The binder covers a patch of the phosphohistidine phosphatase SixA from Ignavibacteria that is mostly loops, rich in lysine and arginine, with a few acidic side chains and prolines among them. All structures and binding outcomes here are computed by a model, not measured.

Target: MLNIYLIRHGDAEKSSEKKDFDRELTPHGKTVTHDAVLYWKRLIKSLDYIITSPYKRAFQTAEIMAAAFGLKNEIITDKKLSPGSRVDDIIEIVKSYNSNNIALVGHQPDMGEHISSLISASEVMVEFKKSSIAKISFGNRVRHGKGNLEFLIPAEIFIK

Starting minibinder, 91 residues: SNLYKDPTTFKGKLYNLLLAARDKLKKGDGEPRSVIHDVADDVAEAPPKEFKKIVDDVAAEAVKEGDPILTKIFKNISQGFFAAHAGEAAQ

Co-folded model of the target and the binder:
């Protein structure tokens, strides 16, 4: 069984003074992401790769996840996860790693669209909030409309 | 002139967020759909009681300024994202 985990980066700085590429997670974004990841670890039994958009806020989200899963210093950046990512980019990434448990960290609205395209032949409205995770499973390979949405967990459950 | 809005009010904060997004899009800084989505999220984080009215007032002012980029950004936010999240159409 092939499992992919789609993650939206946490809350990020709203400053117009930085380039979009360089915007960082806020302290709130780091805290919420950290708390969410601790619960994800109870649900994710095995994780082979964490692959992230090179954008700072996504990379920092991946760092928090990697620390919890013992993958520190093994984070892979892939430009295909940058804002503007298409579902064919997701399929290409997953095929290139030949593994069963892959996490992909990226952006909205892309991630909601990836979820929709992977689980349905028709468009599905997917609300995908900051620091959320979705698990999609496949029998033996990733394909359009053939994924099973196993869970989608919004970080709001962890915010007081 | 209404090109600059007082940031101490919600209306001013909204206008400044729209200006920042426009400036980013003009410079090619960031992907347009992602930039617009981020503004929509920022606006929705703490909506006042008259959120829709305030958003509509700012849109009308942007139209009067004649800035086509601001008008497009606001129309995308108003028609798509906020309507989908504020309405109960999803049931």
């Amino acid at each position: 069984m092939l499992n992919i985990y789609l993650i939206r980066h946490g809350d990020a700085e709203k400053s117009s003074e930085k380039k979009d590429f360089d915007r960082e997670l806020t302290p709130h974004g780091k805290t919420v992401t950290h708390d969410a990841v601790l619960y994800w670890k109870r649900l994710i039994k095995s994780l082979d790769y964490i692959i992230t958009s090179p954008y700072k806020r996504a990379f920092q989200t991946a760092e928090i996840m990697a620390a919890a899963f013992g993958l520190k210093n093994e984070i892979i950046t892939d430009k295909k996860l940058s804002p503007g990512s298409r579902v064919d980019d997701i399929i290409e990434i997953v095929k290139s790693y030949n593994s069963n448990n892959i996490a992909l960290v990226g952006h909205q609205p892309d991630m909601g669209e990836h979820i929709s395209s992977l689980i349905s032949a028709s468009e599905v409205m997917v609300e995908f909030k900051k620091s959320s995770i979705a698990k999609i499973s496949f029998g033996n390979r990733v394909r359009h409309g053939k994924g099973n949405l196993e869970f989608l967990i919004p970080a709001e459950i962890f915010i007081k | 002139s209404n090109l600059y809005k007082d940031p101490t009010t919600f209306k001013g904060k909204l206008y400044n967020l729209l200006l920042a997004a426009r400036d980013k899009l003009k410079k090619g800084d960031g992907e347009p759909r992602s930039v617009i989505h981020d503004v929509a999220d920022d606006v929705a984080e703490a909506p006042p009681k008259e959120f829709k009215k305030i958003v509509d007032d700012v849109a009308a002012e942007a139209v009067k300024e004649g800035d086509p980029i601001l008008t497009k950004i606001f129309k995308n936010i108003s028609q798509g994202f906020f309507a989908a999240h504020a309405g109960e159409a999803a049931q």

The first design swaps binder Arg33 to His. In helix 2, the arginine lies against target Pro109 and forms a salt bridge with Glu113. The variant is predicted to bind worse than the start. It cannot be placed reliably, but a short, mostly neutral histidine probably loses the bridge.

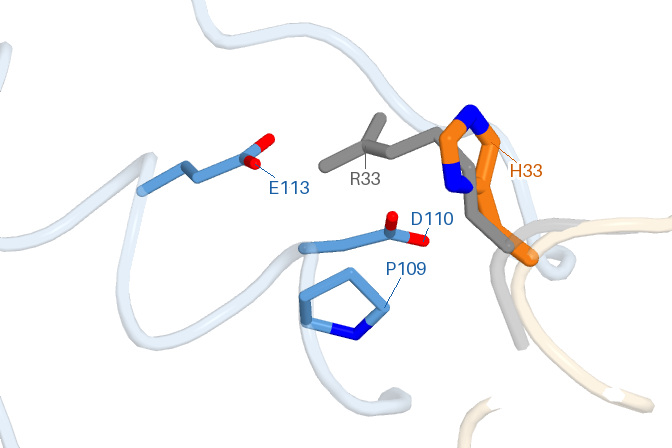
Arg33 to His on the earlier pose, old side chain gray and new orange, with target Pro109, Asp110 and Glu113 in blue. The close-ups each come from a single predicted structure, whose polar contacts are dashed; the text counts only contacts that most of the models share.

Asp29 to Tyr comes with Ala84 to Val. The loop aspartate touches target Lys19 and Asp20, hydrogen bonding to the latter's backbone; Ala84, in helix 4, has no lasting contact. This design scores below the start. Its placement is uncertain, and neither swap can be blamed alone.

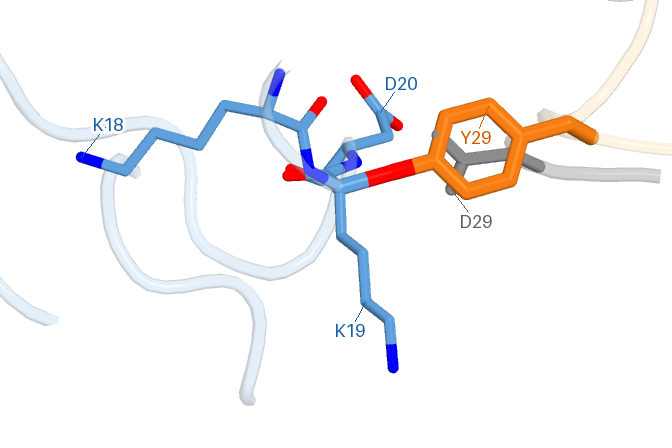
Asp29 to Tyr beside target Lys18, Lys19 and Asp20.

In helix 2, Gly30 to Ile is paired with His37 to Asn. The glycine grazes target Asp20, and the histidine rests on target Gln108 and Pro109. The pair is expected to reduce affinity. No clear binding mode emerges, though losing the ring may contribute.

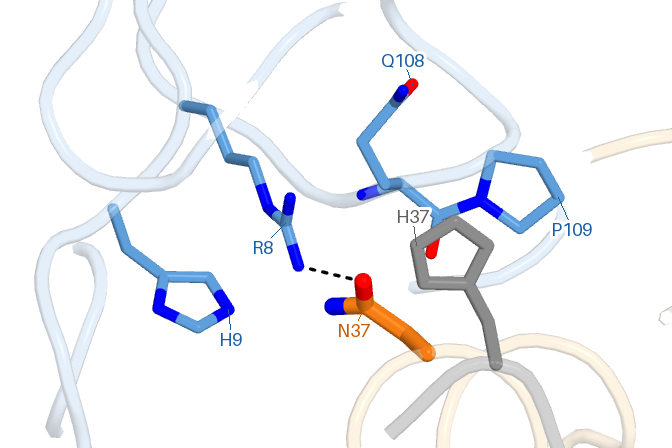
His37 to Asn near target Arg8, Gln108 and Pro109.

His37 to Lys changes that same contact with target Gln108 and Pro109 by itself. Predicted binding is worse. The geometry is unresolved, but a flexible cation plausibly replaces a flat ring poorly on this basic surface.

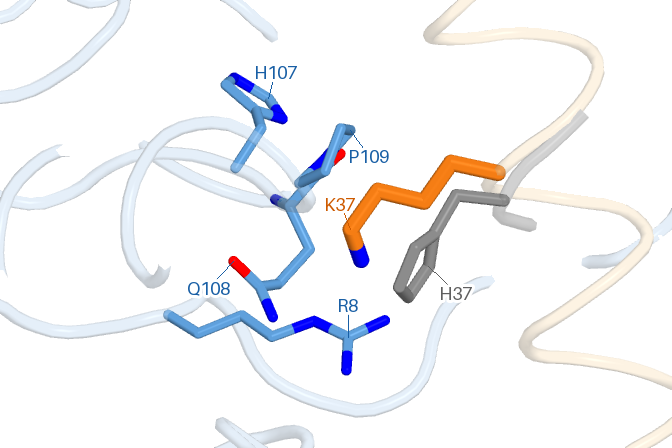
His37 to Lys on the earlier pose, with target Arg8, Gln108 and Pro109.

His37 to Tyr puts a different ring where histidine meets target Gln108 and Pro109. It scores above the start and becomes the running best. Tyrosine keeps both contacts and adds a hydrogen bond to Gln108, suggesting that this spot suits an aromatic ring with a polar tip.

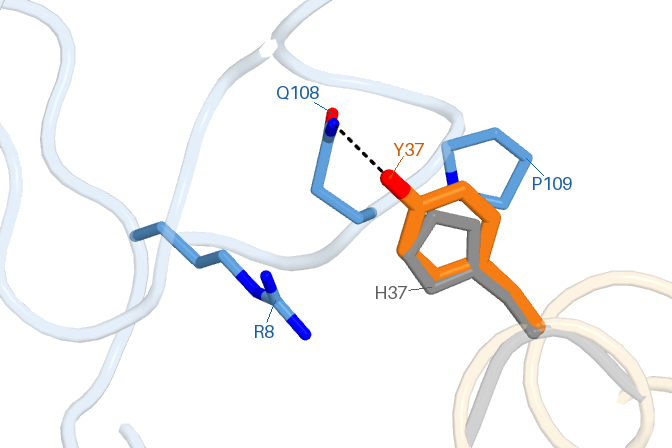
His37 to Tyr with target Arg8, Gln108 and Pro109.

With Tyr37 carried forward, Glu31 to Met joins Asp38 to Glu in helix 2. Glu31 lies against target Pro83 and Gly84, while Asp38 pairs with target Arg23 near the like-charged Asp20. The design is predicted to bind worse. It has no dependable pose, so the two effects stay unexplained.

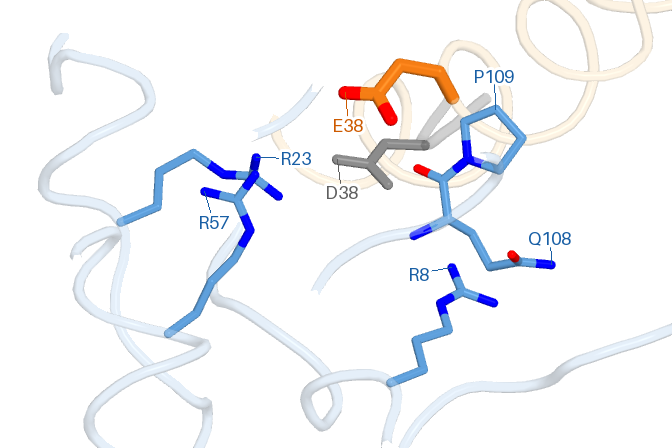
Asp38 to Glu among target Arg8, Arg23 and Arg57.

Glu31 to Gln and Asp38 to Tyr alter the same contacts with target Pro83, Gly84 and Arg23. The result scores far below the running best. Its contacts are uncertain, but removing two acids, one salt-bridged, probably weakens attraction to the basic patch.

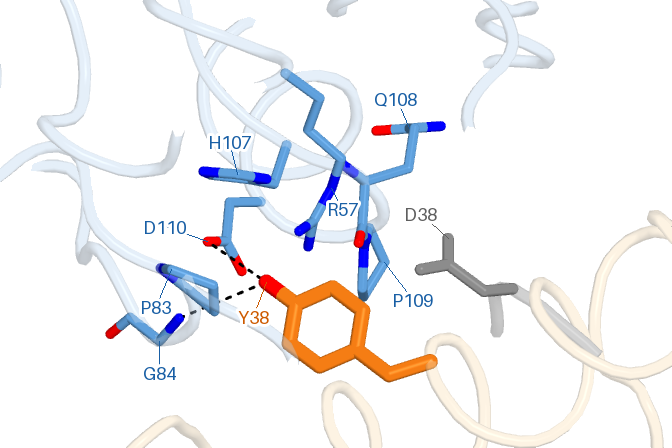
Asp38 to Tyr near target Arg57, Pro83 and Gln108.

Asp29 to Tyr returns alongside Glu31 to Thr, replacing residues that touch target Lys19 and Asp20, and Pro83 and Gly84, respectively. Together they are expected to reduce affinity sharply. The model cannot seat this binder confidently; lost negative charge is one possible cause.

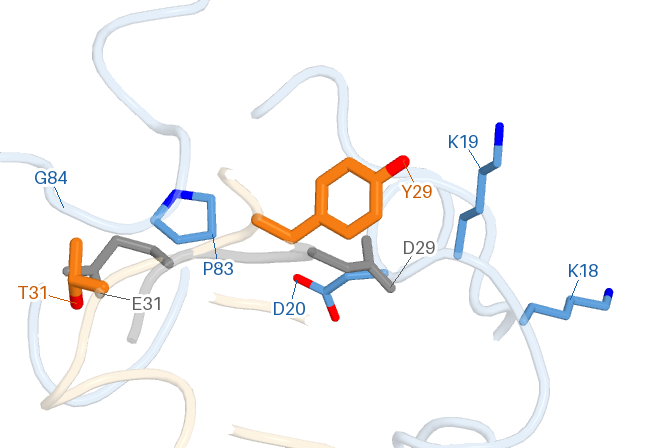
Asp29 to Tyr and Glu31 to Thr, with target Lys19, Asp20, Pro83 and Gly84.

Asp42 to Leu replaces a helix 2 acid that bridges to target Lys14 and Lys130 in the running best. It is predicted to bind far worse. No reliable pose results, and the likely reason is that leucine offers those lysines no countercharge.

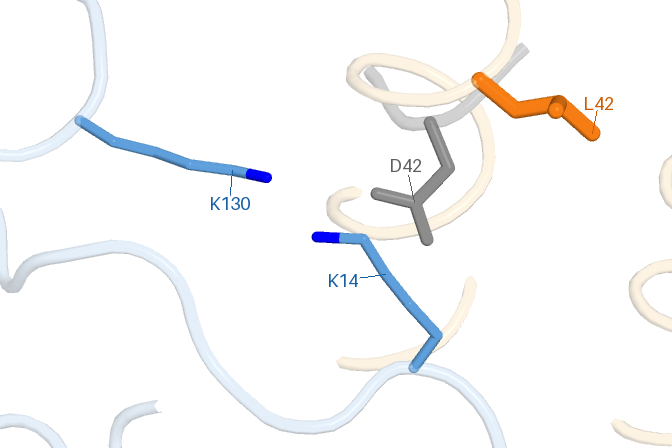
Asp42 to Leu on the earlier pose, with target Lys14 and Lys130.

Asp57 to Gly and Glu61 to Arg fall in helix 3, where neither original residue steadily touches the target. This design scores far above the running best, and both swaps are kept. Arg61 hydrogen bonds to the backbone of target Ser16 and Glu17 and leans on Ser16 and Lys18, while Gly57 only brushes Ser16. The binder shifts: its Lys5 and Lys27 gain salt bridges to target Glu127 and Glu113, its Asp29 leaves target Lys19 and Asp20, and its Glu31 nears that same Asp20. Arginine's reach and hydrogen bond donors may anchor the target loop, though neither swap is tested alone.

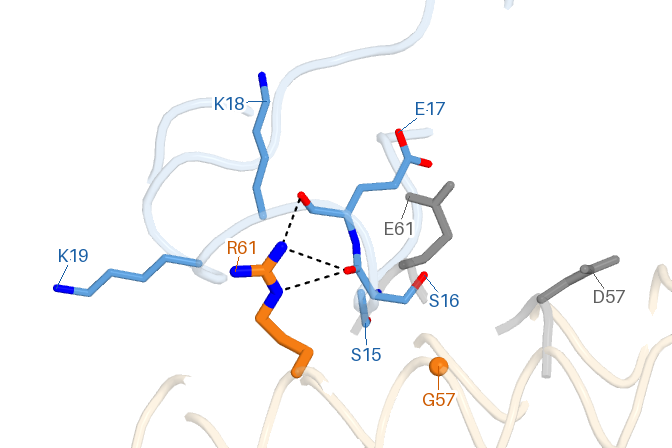
Glu61 to Arg and Asp57 to Gly by target Ser15 through Lys19, with the old binder laid onto the new pose.

Val35 to Ile and Asp41 to Glu each add a carbon in helix 2, where Val35 touches target Asp20 and Asp41 pairs with target Arg8 and touches Lys130. The swaps are expected to enhance affinity, and both enter the running best. The Asp20 and Arg8 contacts persist, while binder Asp38 loses both its closeness to target Asp20 and a bridge to Arg57. The larger side chains may fit more comfortably, but the contacts give no clear explanation.

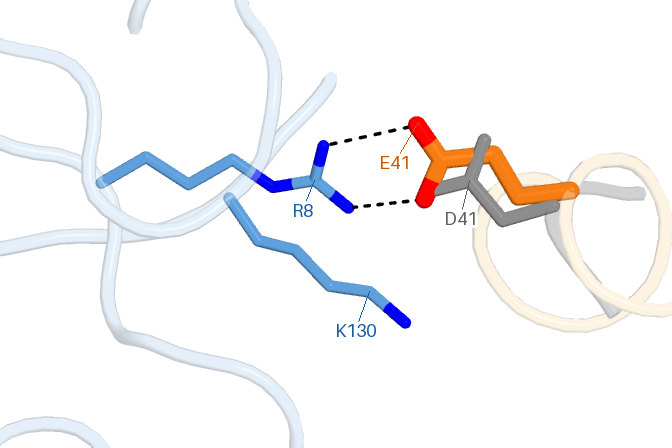
Asp41 to Glu with target Arg8 and Lys130.

Glu41 to Pro and Glu65 to Asp change the partner of target Arg8 and a helix 3 residue resting on target Lys19. Predicted binding is far worse. The placement is unclear, but proline cannot form the salt bridge and probably distorts helix 2.

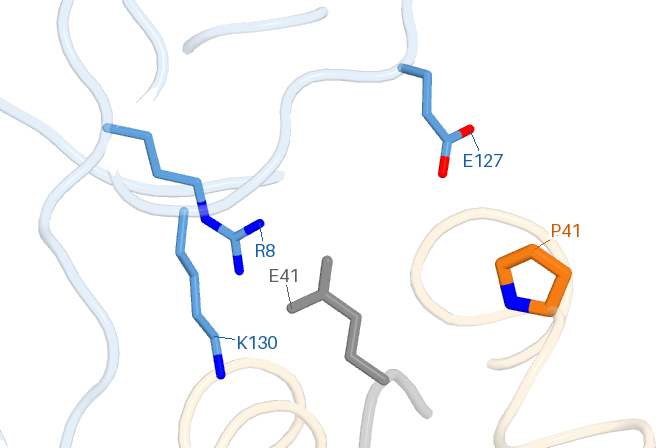
Glu41 to Pro on the earlier pose, with target Arg8, Glu127 and Lys130.

Glu31 to Pro accompanies Glu65 to Thr. Glu31 now sits against target Asp20 and hydrogen bonds to Tyr55; Glu65 meets target Lys19. The design scores far below the running best. Pro31 only skims the surface, Thr65 has no steady partner, and binder Lys27, Tyr37 and Arg61 lose polar contacts, suggesting a widely loosened interface.

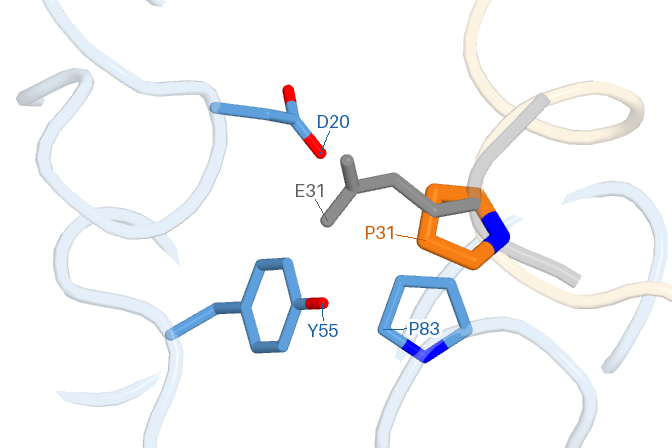
Glu31 to Pro with target Asp20, Tyr55 and Pro83.

Tyr37 to Ala comes with Val39 to Ile. The tyrosine covers target Arg8, Gln108 and Pro109, whereas the valine just reaches target Ser15. A large drop in affinity is expected. Ala37 retains only contact with Gln108, Ile39 makes no stable contact, and the binder shifts, losing its Lys5 and Lys27 bridges. The missing ring is the likelier cause, although it is not isolated.

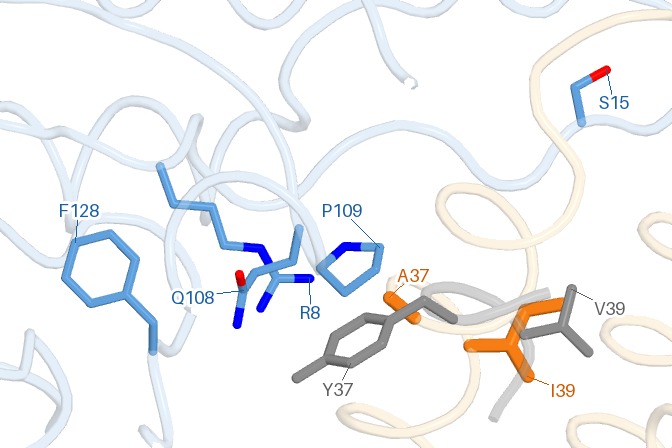
Tyr37 to Ala and Val39 to Ile, with target Arg8, Ser15, Gln108 and Pro109.

Glu31 to Arg and Glu41 to Ala replace the acids that engage target Tyr55 and Arg8. This variant is predicted to bind much worse. No trustworthy pose shows whether arginine pairs with target Asp20, and either lost interaction could matter.

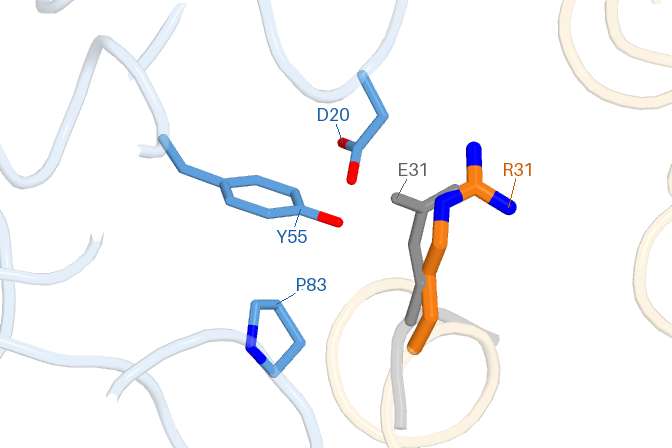
Glu31 to Arg with target Asp20, Tyr55 and Pro83.

Asp42 to Arg reverses a charge paired with target Lys14. It scores below the running best. Arg42 still touches Lys14, now positive against positive, which probably accounts for the decline. Binder Asp38 also trades target Arg8 for Lys130, and binder Tyr37 loses its hydrogen bond.

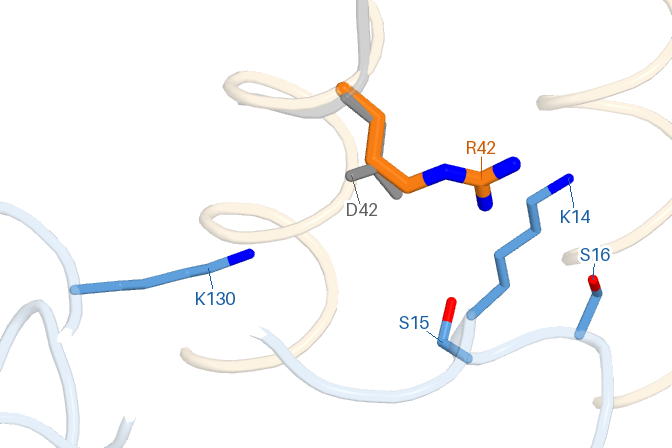
Asp42 to Arg with target Lys14, Ser15, Ser16 and Lys130.

Asp42 to Ser puts a small, neutral side chain in place of the acid facing target Lys14. The swap is expected to reduce affinity. Serine makes no lasting contact, implying that polarity alone cannot stand in for the charge.

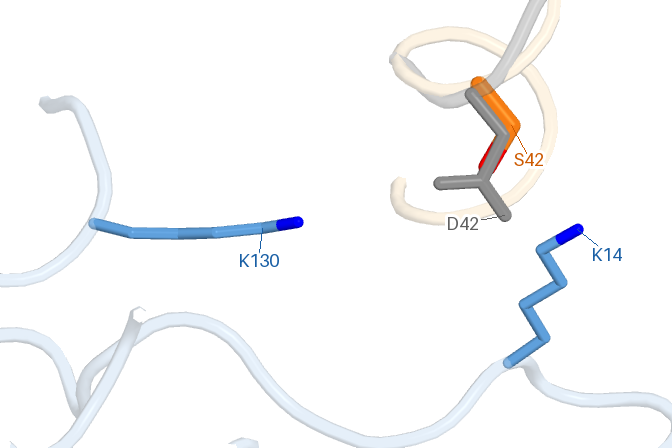
Asp42 to Ser with target Lys14 and Lys130.

Asp42 to Trp and Glu65 to Trp bring large rings to the positions touching target Lys14 and Lys19. The design is predicted to bind far worse. Trp42 merely grazes Lys14, Trp65 finds no steady partner, and the binder moves, giving up its Lys5 and Lys27 bridges. Bulk seems a poor substitute for acids beside these lysines.

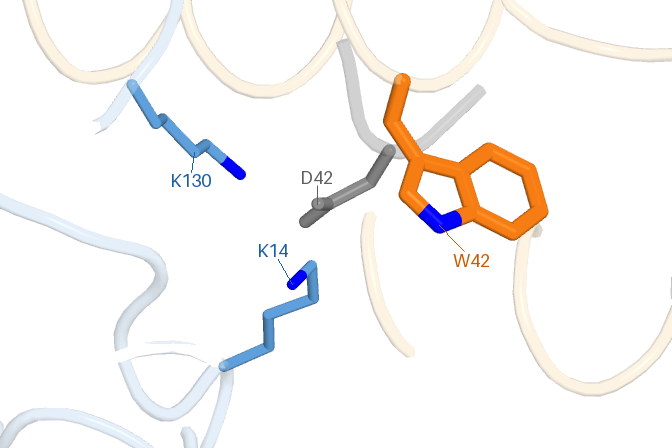
Asp42 to Trp with target Lys14 and Lys130.

The best design overall carries Val35 to Ile, His37 to Tyr, Asp41 to Glu, Asp57 to Gly and Glu61 to Arg. It scores far above the start, with a confidently modelled interface.

Final sequence: SNLYKDPTTFKGKLYNLLLAARDKLKKGDGEPRSIIYDVAEDVAEAPPKEFKKIVDGVAARAVKEGDPILTKIFKNISQGFFAAHAGEAAQ

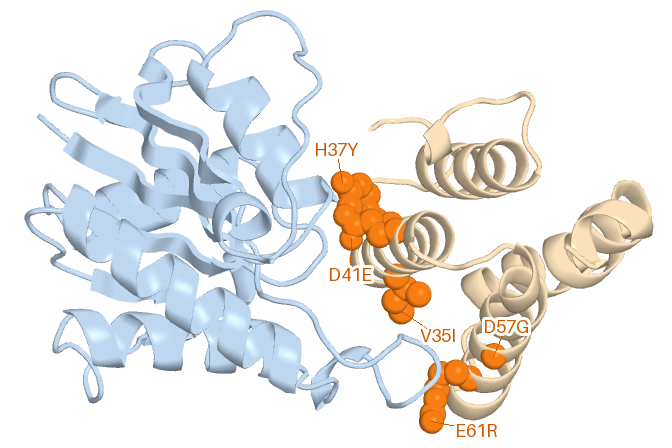
The final complex, target pale blue and binder pale orange, with side chains changed from the start as orange spheres.

The predictions favor a binder whose helix 2 presents acids to the target's basic residues: Asp38 to target Arg8 and Arg23, Glu41 to target Arg8, and Asp42 to target Lys14. Beside them, position 37 does best with a hydrogen-bonding aromatic ring over target Gln108 and Pro109. Binder Glu31, Ser34 and Ile35 extend this face to target Tyr55, Pro83 and Asp20, respectively.

Positive charge is favored where it has a partner: binder Arg33 and Lys27 at target Glu113, binder Lys5 at target Glu127, and binder Arg61 along the backbone of target Ser16 and Glu17. The predictions argue against neutralizing or reversing Asp42, removing the ring at 37, or replacing Arg33 with histidine. On the weaker evidence of paired swaps, they also favor keeping Glu31, Asp38 and Glu65, and leaving new prolines out of helix 2.